Side-chain swaps in a minibinder for a Rhizobium response regulator

The target, a response regulator from Rhizobium leguminosarum (possibly one domain of it): MANRLPASVLLLEDEAIIAIDAEEMLAACGVSQVSTHGSEDAALAWLSTNTPDLAIIDARLKDGLCSGVAGHLVERAIPFIVYSGDMGGAAAEDGSFGKGVWLSKPCTPGQFEETIRQAMASIPEA

The starting binder, 78 residues long: GKKRIIPSFYPRTGEVKVRKPDKLSEEDKKIVDQVLSIIYFIAKTMPDKDSAIKYLRKFMKRVNEVLPDYLIELIVQN

Modelled complex:
Amino acid sequence: MANRLPASVLLLEDEAIIAIDAEEMLAACGVSQVSTHGSEDAALAWLSTNTPDLAIIDARLKDGLCSGVAGHLVERAIPFIVYSGDMGGAAAEDGSFGKGVWLSKPCTPGQFEETIRQAMASIPEA
Amino acid sequence: GKKRIIPSFYPRTGEVKVRKPDKLSEEDKKIVDQVLSIIYFIAKTMPDKDSAIKYLRKFMKRVNEVLPDYLIELIVQN
């Protein structure tokens, strides 16, 4: 099967250094159209007029869990990665996050790319 | 008093001049720790030294564009 990479990615991460690392890992696998937002409200606003091919979300921002974004992604059948430093926390109990592919921080560019391809494959092609 | 400033994710122009604070804030320490942790992780886990250097050069270029000079100096010293 052909490996599929997203053309556009939504990145939800409120820590600049972590966001830079994620953006560089995306660039390393050929994804350069990345929309990065540091709050749930900003991400939801962007989603109201845009549809990414994939989202990468930190389940836990400084303001709390991003359950609203996760639910929105599920509702629109947008594939997503839950990129988390805490794989077993309260986010694991929220059913919306369970629809995403989970990836532990930190990871190598190779692991990041593999997880992206896994998330893209989880959505049936029409 | 002096305040720490972290530039926005995508600084568009020039250097942001930020005064060195009297003490490092907890957020400043966290930022330095995050950068050093990523450097260490890449150095330990990439398949070869050339791959690690190539990635870290790109990563640090981006970090240098975002962080104030006093934090860059601390990172370089460690």

The site combines greasy side chains (target Ile17 and Ile20), acidic ones (target Glu15, Asp21, Glu23 and Glu24) and a neighboring stretch from target Pro106 to Pro109. The binder covers it mainly with two helices. The first carries Lys30, Gln34 and Phe41, and the second carries Tyr55, Phe59 and Arg62.

All structures and outcomes here are computed, and none has been measured in an experiment. Each step swaps one or more binder residues in the parent sequence, meaning the best design up to that point, and is judged against it.

Q: In step 1, what does Tyr10Leu do in the binder's first strand?

A: Predicted binding is essentially unchanged. The tyrosine has no lasting contact with the target, while the leucine rests against target Ala16. An alanine offers little surface to bury, which may be why the new contact counts for so little. The swap is not kept.

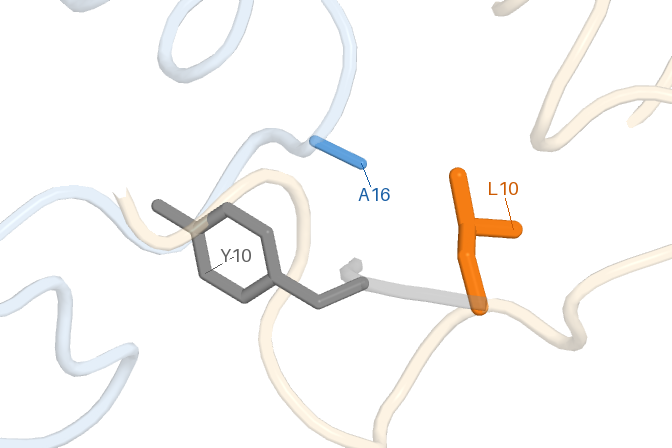
Tyr10Leu near target Ala16, with the old binder laid onto the new pose; in close-ups the old side chain is gray, the new one orange and target residues blue. These views use one predicted model apiece and draw its polar contacts as dashes; only those that persist from model to model count as bonds in the text.

Q: Step 2 adds a hydroxyl in the first helix with Phe41Tyr. What follows?

A: The predicted effect is neutral, and the parent sequence stands. Either ring lies against target Pro106, Cys107 and Thr108. The hydroxyl adds a hydrogen bond to target Gln111, the pose shifts, and binder Met46 reaches target Thr108. The new hydrogen bond may do little more than replace one to water.

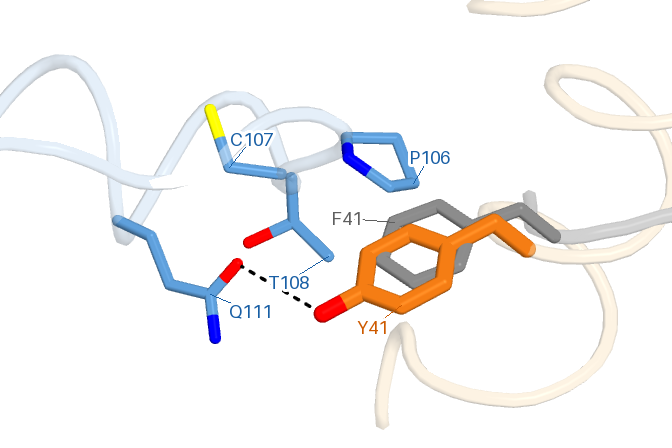
Phe41Tyr with target Pro106, Cys107, Thr108 and Gln111.

Q: How do Lys30Ser and Phe59Leu fare together in step 3?

A: The modelled interface deteriorates, so both are dropped. Binder Lys30 forms a salt bridge with target Glu15, which the short, uncharged serine only grazes. Leu59 still meets target Ile20 and Asp21, though with less surface than a ring offers. The pose also moves, and either swap could be responsible for the loss.

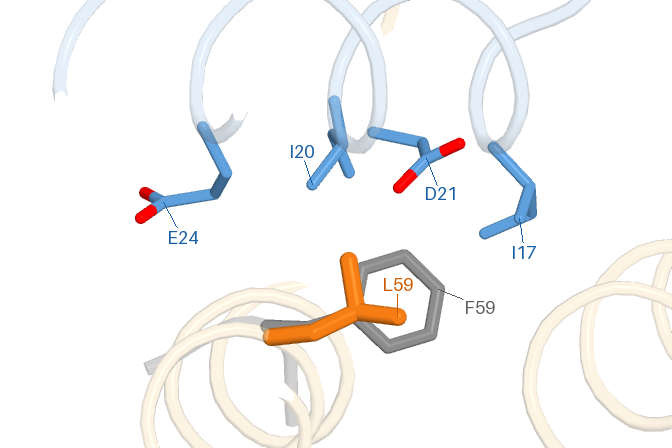
Phe59Leu with target Ile17, Ile20, Asp21 and Glu24.

Q: Step 4 combines Glu27Asp, Gln34Ala and Tyr55Gln. What is the result?

A: This variant is predicted to bind far more weakly and is set aside. Binder Tyr55 hydrogen-bonds to both the side chain and backbone of target Asp21 while lying against target Glu24, Met25 and Pro109. Glutamine retains only the proline contact. Ala34 still touches target Ile17 but cannot hydrogen-bond to target Glu15, and in the shifted pose binder Lys30 loses its salt bridge as well. Asp27 merely brushes target Lys62. The lost polar contacts are a likely cause, though no one swap can be blamed.

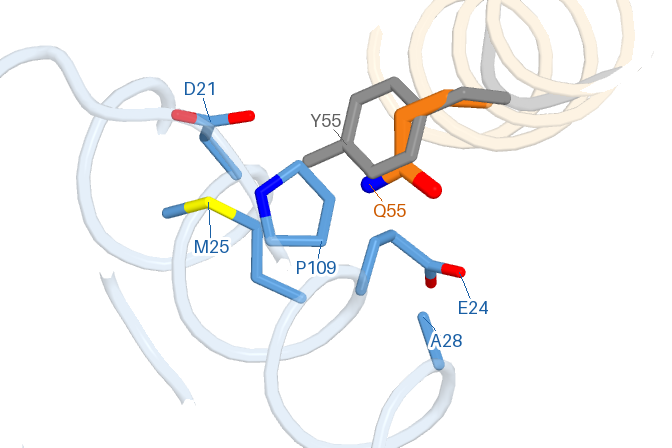
Tyr55Gln with target Asp21, Glu24, Met25, Ala28 and Pro109.

Q: What happens in step 5, when Glu27Gly removes a side chain from the first helix?

A: Predicted binding stays about level. Neither residue holds a steady contact with the target, so the interface seems to ask little of this position. The parent sequence keeps its glutamate.

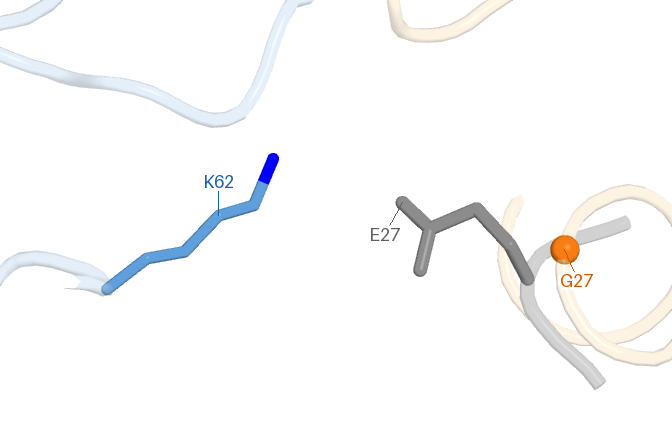
Glu27Gly near target Lys62.

Q: Step 6 puts a charge into the first helix with Ile42Lys. What is the effect?

A: The modelled interface improves, and this becomes the parent sequence. Isoleucine hardly reaches target Pro109. The longer lysine lies against that proline, forms a salt bridge with target Asp21 and donates a hydrogen bond to the backbone of target Cys107. It appears to suit the spot because its hydrocarbon stem and charged tip both find partners, tying two parts of the site together. Binder Met46 also gains contact with target Thr108.

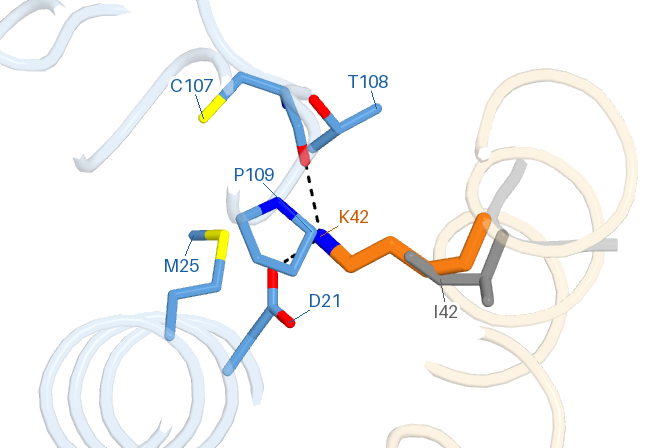
Ile42Lys with target Asp21, Met25, Cys107, Thr108 and Pro109.

Q: Step 7 places a lysine in the second helix with Tyr55Lys. How does it fare?

A: The predicted effect is strongly negative, and the swap is discarded. The tyrosine's hydrogen bonds to target Asp21 vanish along with its packing, leaving a lysine that just skims target Ala28. The pose shifts, and binder Lys42 loses its hold on target Cys107 and Pro109. Since this swap comes alone, it shows that the tyrosine matters. Even beside acidic residues, a positive charge evidently cannot replace a well-placed ring and hydroxyl.

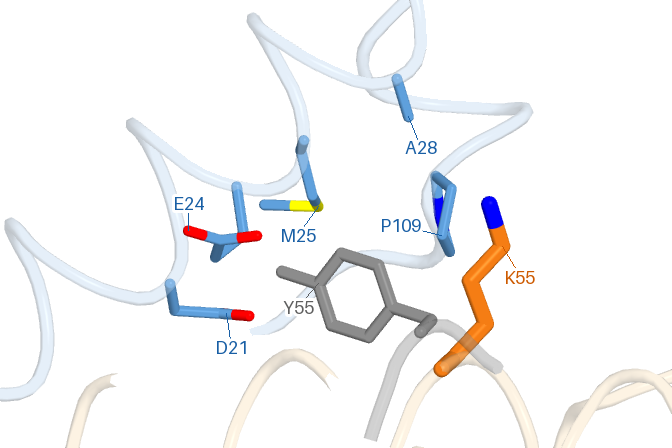
Tyr55Lys with target Asp21, Glu24, Met25, Ala28 and Pro109.

Q: What do Lys58Tyr and Phe59Leu, neighbors in the second helix, do in step 8?

A: Predicted binding is reduced, and the parent sequence is retained. Position 58 scarcely touches target Glu24 with either residue, and Leu59 keeps the phenylalanine's partners, target Ile20 and Asp21. Binder Gln34 slips off target Ile18, which it touches in the parent sequence. These contacts explain little. Phe59Leu also features in step 3, hinting that the larger ring is preferred, but neither step isolates it.

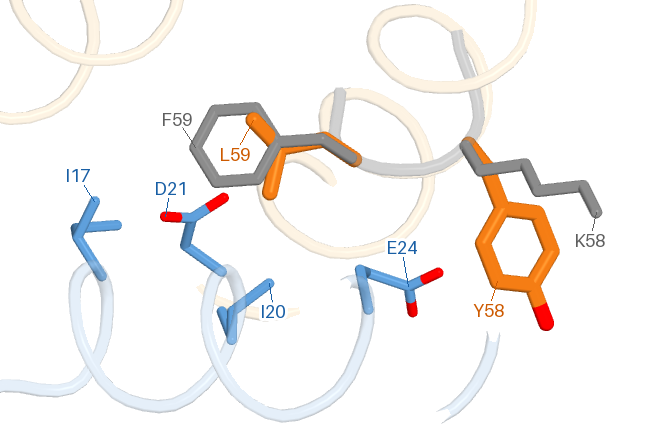
Phe59Leu and Lys58Tyr with target Ile17, Ile20, Asp21 and Glu24.

Q: Step 9 brings Glu27Ser, Lys42Trp and Lys58Glu. What comes of them?

A: The set is computed to be highly unfavorable and is not carried forward. Trp42 leans on target Thr108 and Pro109 but gives up the lysine's salt bridge to target Asp21 and its hydrogen bond to target Cys107. Glu58 puts a negative charge near target Glu24, although they hardly touch, and Ser27 stays clear of the target. The change at 42 is the likeliest cause, and the charge reversal at 58 may add to it.

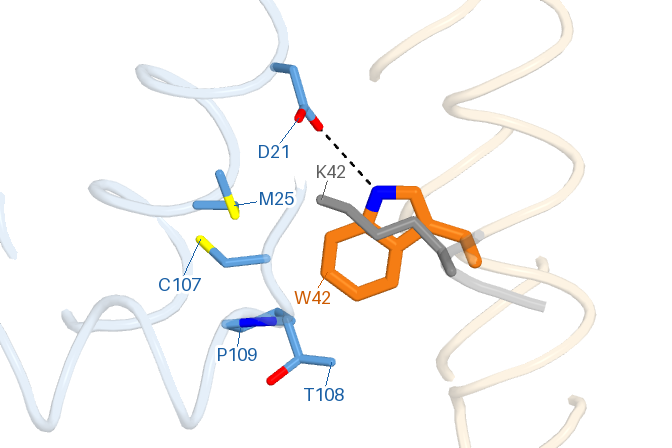
Lys42Trp with target Asp21, Met25, Cys107, Thr108 and Pro109.

Q: What is the outcome of Gln34Glu, Lys42Arg and Lys58Arg in step 10?

A: The design is predicted to bind more weakly, so none is adopted. Arg42 preserves the bonds to target Asp21 and Cys107 but rests on target Met25 instead of Pro109, which binder Tyr55 also leaves. Glu34 loses the hydrogen bond to target Glu15 and most of its packing on target Ile17 and Ile18, plausibly because the two acids repel. Arg58 gains a salt bridge to target Glu24, which apparently does not offset the losses.

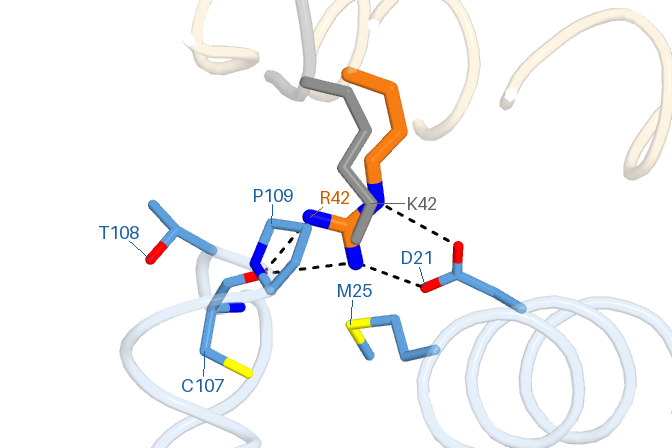
Lys42Arg with target Asp21, Met25, Cys107, Thr108 and Pro109.

Q: Step 11 enlarges a side chain in the second helix with Val66Tyr. What does that do?

A: Predicted binding is much the same, and valine stays. Both residues sit against target Ile20, and binder Gln34 loses touch with target Ile18 at no evident cost. The position seems to have room for a ring without giving it anything new to hold.

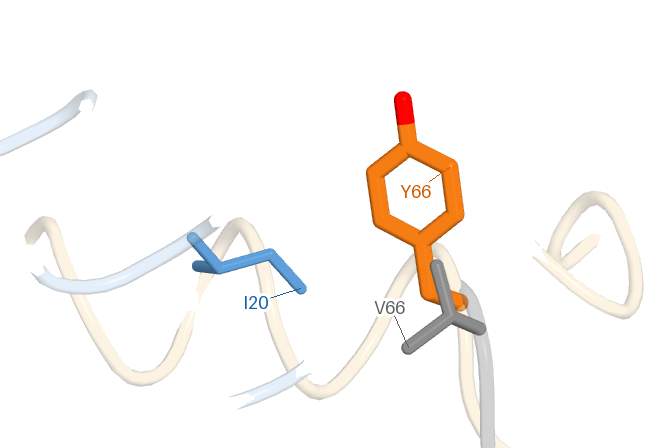
Val66Tyr with target Ile20.

Q: How does the binder respond to Phe41Pro, Phe59Lys and Val63Ala in step 12?

A: The modelled interface deteriorates sharply, with no reliable placement of the binder, and the variant is dropped. In the parent sequence, Phe41 covers target Pro106 to Thr108, Phe59 meets target Ile20 and Asp21, and Val63 touches target Ile17. The swaps strip away nonpolar surface, put a charge beside a greasy patch and insert a helix-disrupting proline. Any of these could contribute.

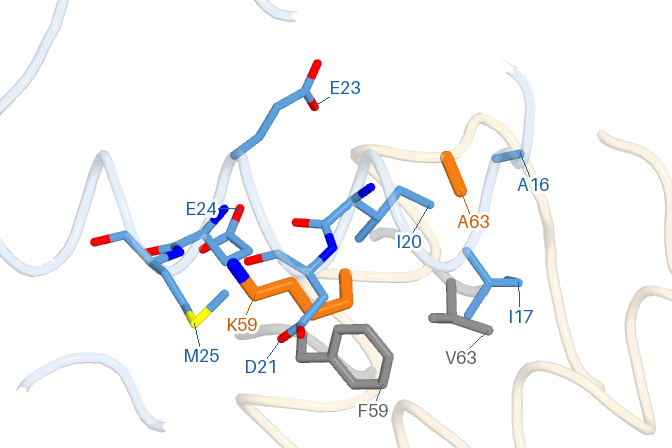
Phe59Lys and Val63Ala, laid onto the parent's pose, with target Ile17, Ile20, Asp21 and their neighbors.

Q: Step 13 tries Gln34Glu, Lys42Ile and Tyr55Phe. What is the verdict?

A: Predicted binding is greatly reduced, and the parent sequence remains. No trustworthy pose emerges, so the reasoning rests on the old contacts. Phe55 lacks the hydroxyl and Ile42 the amine that engage target Asp21, while Glu34 would set an acid beside target Glu15. The starting design has a pose with Ile42, so that reversion alone is unlikely to explain the result.

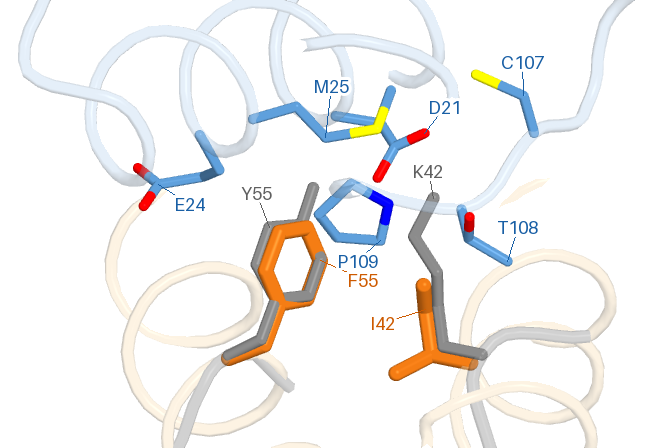
Tyr55Phe and Lys42Ile with target Asp21, Glu24, Met25, Cys107, Thr108 and Pro109.

Q: What do Gln34Tyr and Thr45Leu do to the first helix in step 14?

A: The pair is computed to be unfavorable and is left behind. Tyr34 lies against target Glu15, Ile17 and Ile18 but lacks the glutamine's hydrogen bond to Glu15. Position 45 only brushes target Thr108, before and after. The missing bond is a reasonable suspect, though the leucine cannot be ruled out.

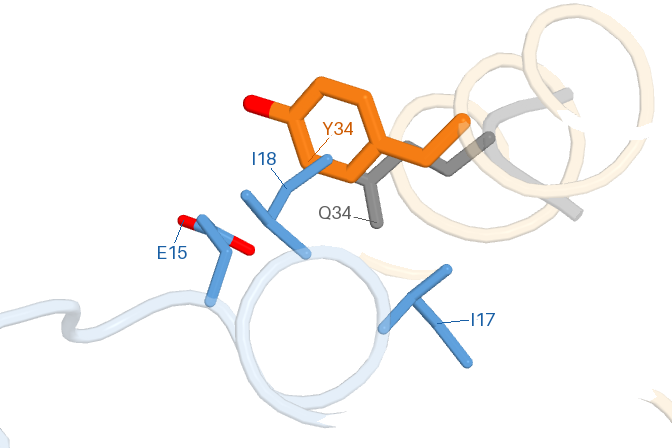
Gln34Tyr with target Glu15, Ile17 and Ile18.

Q: Step 15 introduces two asparagines, Arg4Asn and Thr45Asn. What happens?

A: The predicted effect is positive, and both enter the parent sequence. Position 4, in the first strand, has no steady target contact either way, and Asn45 grazes target Thr108 just as threonine does. The contacts do not account for the gain or show which swap supplies it.

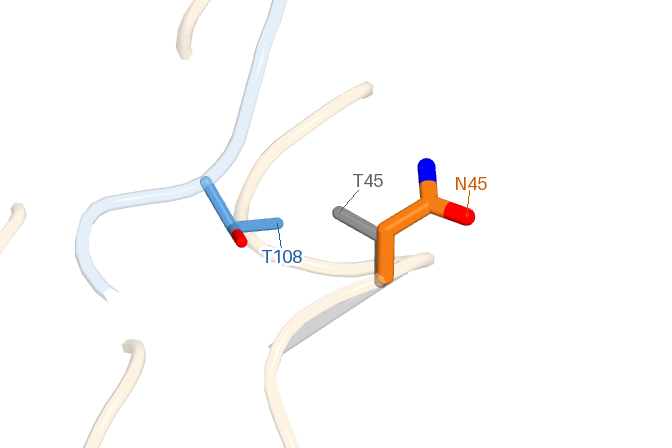
Thr45Asn with target Thr108.

Q: In step 16, how do Pro7Val, Asp48Glu and Val66Leu fare?

A: Predicted binding is improved, and all three are kept. Position 7 in the strand and position 48 in a loop make no lasting target contact. Leu66 sits against target Ile20 as valine does, while binder Phe59 gains contact with target Ile17 and binder Leu67 loses it. A better fit over the two isoleucines is possible, but no swap is tested alone.

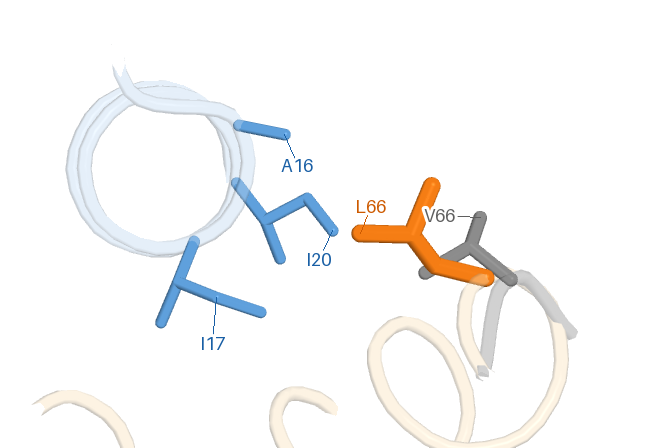
Val66Leu with target Ala16, Ile17 and Ile20.

The best design overall carries Arg4Asn, Pro7Val, Ile42Lys, Thr45Asn, Asp48Glu and Val66Leu. Its interface is modelled with confidence, and it is predicted to bind far more tightly than the starting binder.

Its sequence: GKKNIIVSFYPRTGEVKVRKPDKLSEEDKKIVDQVLSIIYFKAKNMPEKDSAIKYLRKFMKRVNELLPDYLIELIVQN

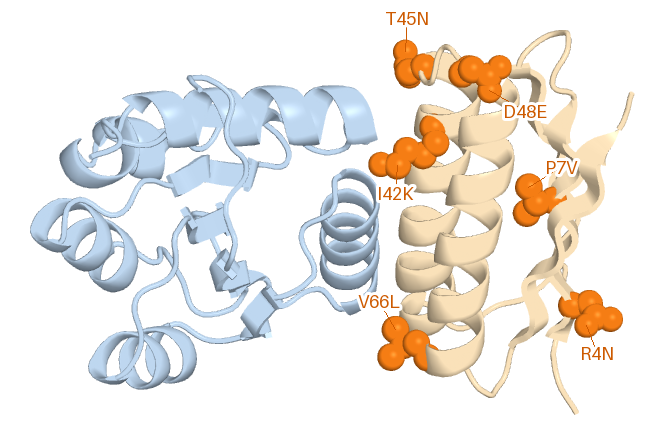
The whole final complex, with the target pale blue, the binder pale orange and side chains that differ from the start as orange spheres.

For this target, the predictions favor a binder that engages target Asp21 from both helices. Lysine at binder position 42 links it to the backbone of target Cys107, and tyrosine at 55 hydrogen-bonds to it while covering target Met25 and Pro109. These two choices have the clearest support, since each position is tested by a single swap.

With less direct evidence, the predictions favor Lys30 and Gln34 on the binder facing target Glu15, and a ring at 59 over target Ile17 and Ile20. Binder Ile31, Val35, Val63 and Leu66 complete that nonpolar cover, while binder Arg62, never varied, pairs with target Glu23 and Glu24. Phenylalanine and tyrosine serve about equally at 41, and positions 10 and 27 tolerate the single swaps tried there.

The modelled results argue against replacing Tyr55, removing the positive charge at 42, placing an acid at 34 or stripping nonpolar bulk from 41, 59 and 63 together. Extra contacts at the margins bring no predicted gain in themselves, so the central hydrogen bonds and packing should be preserved first.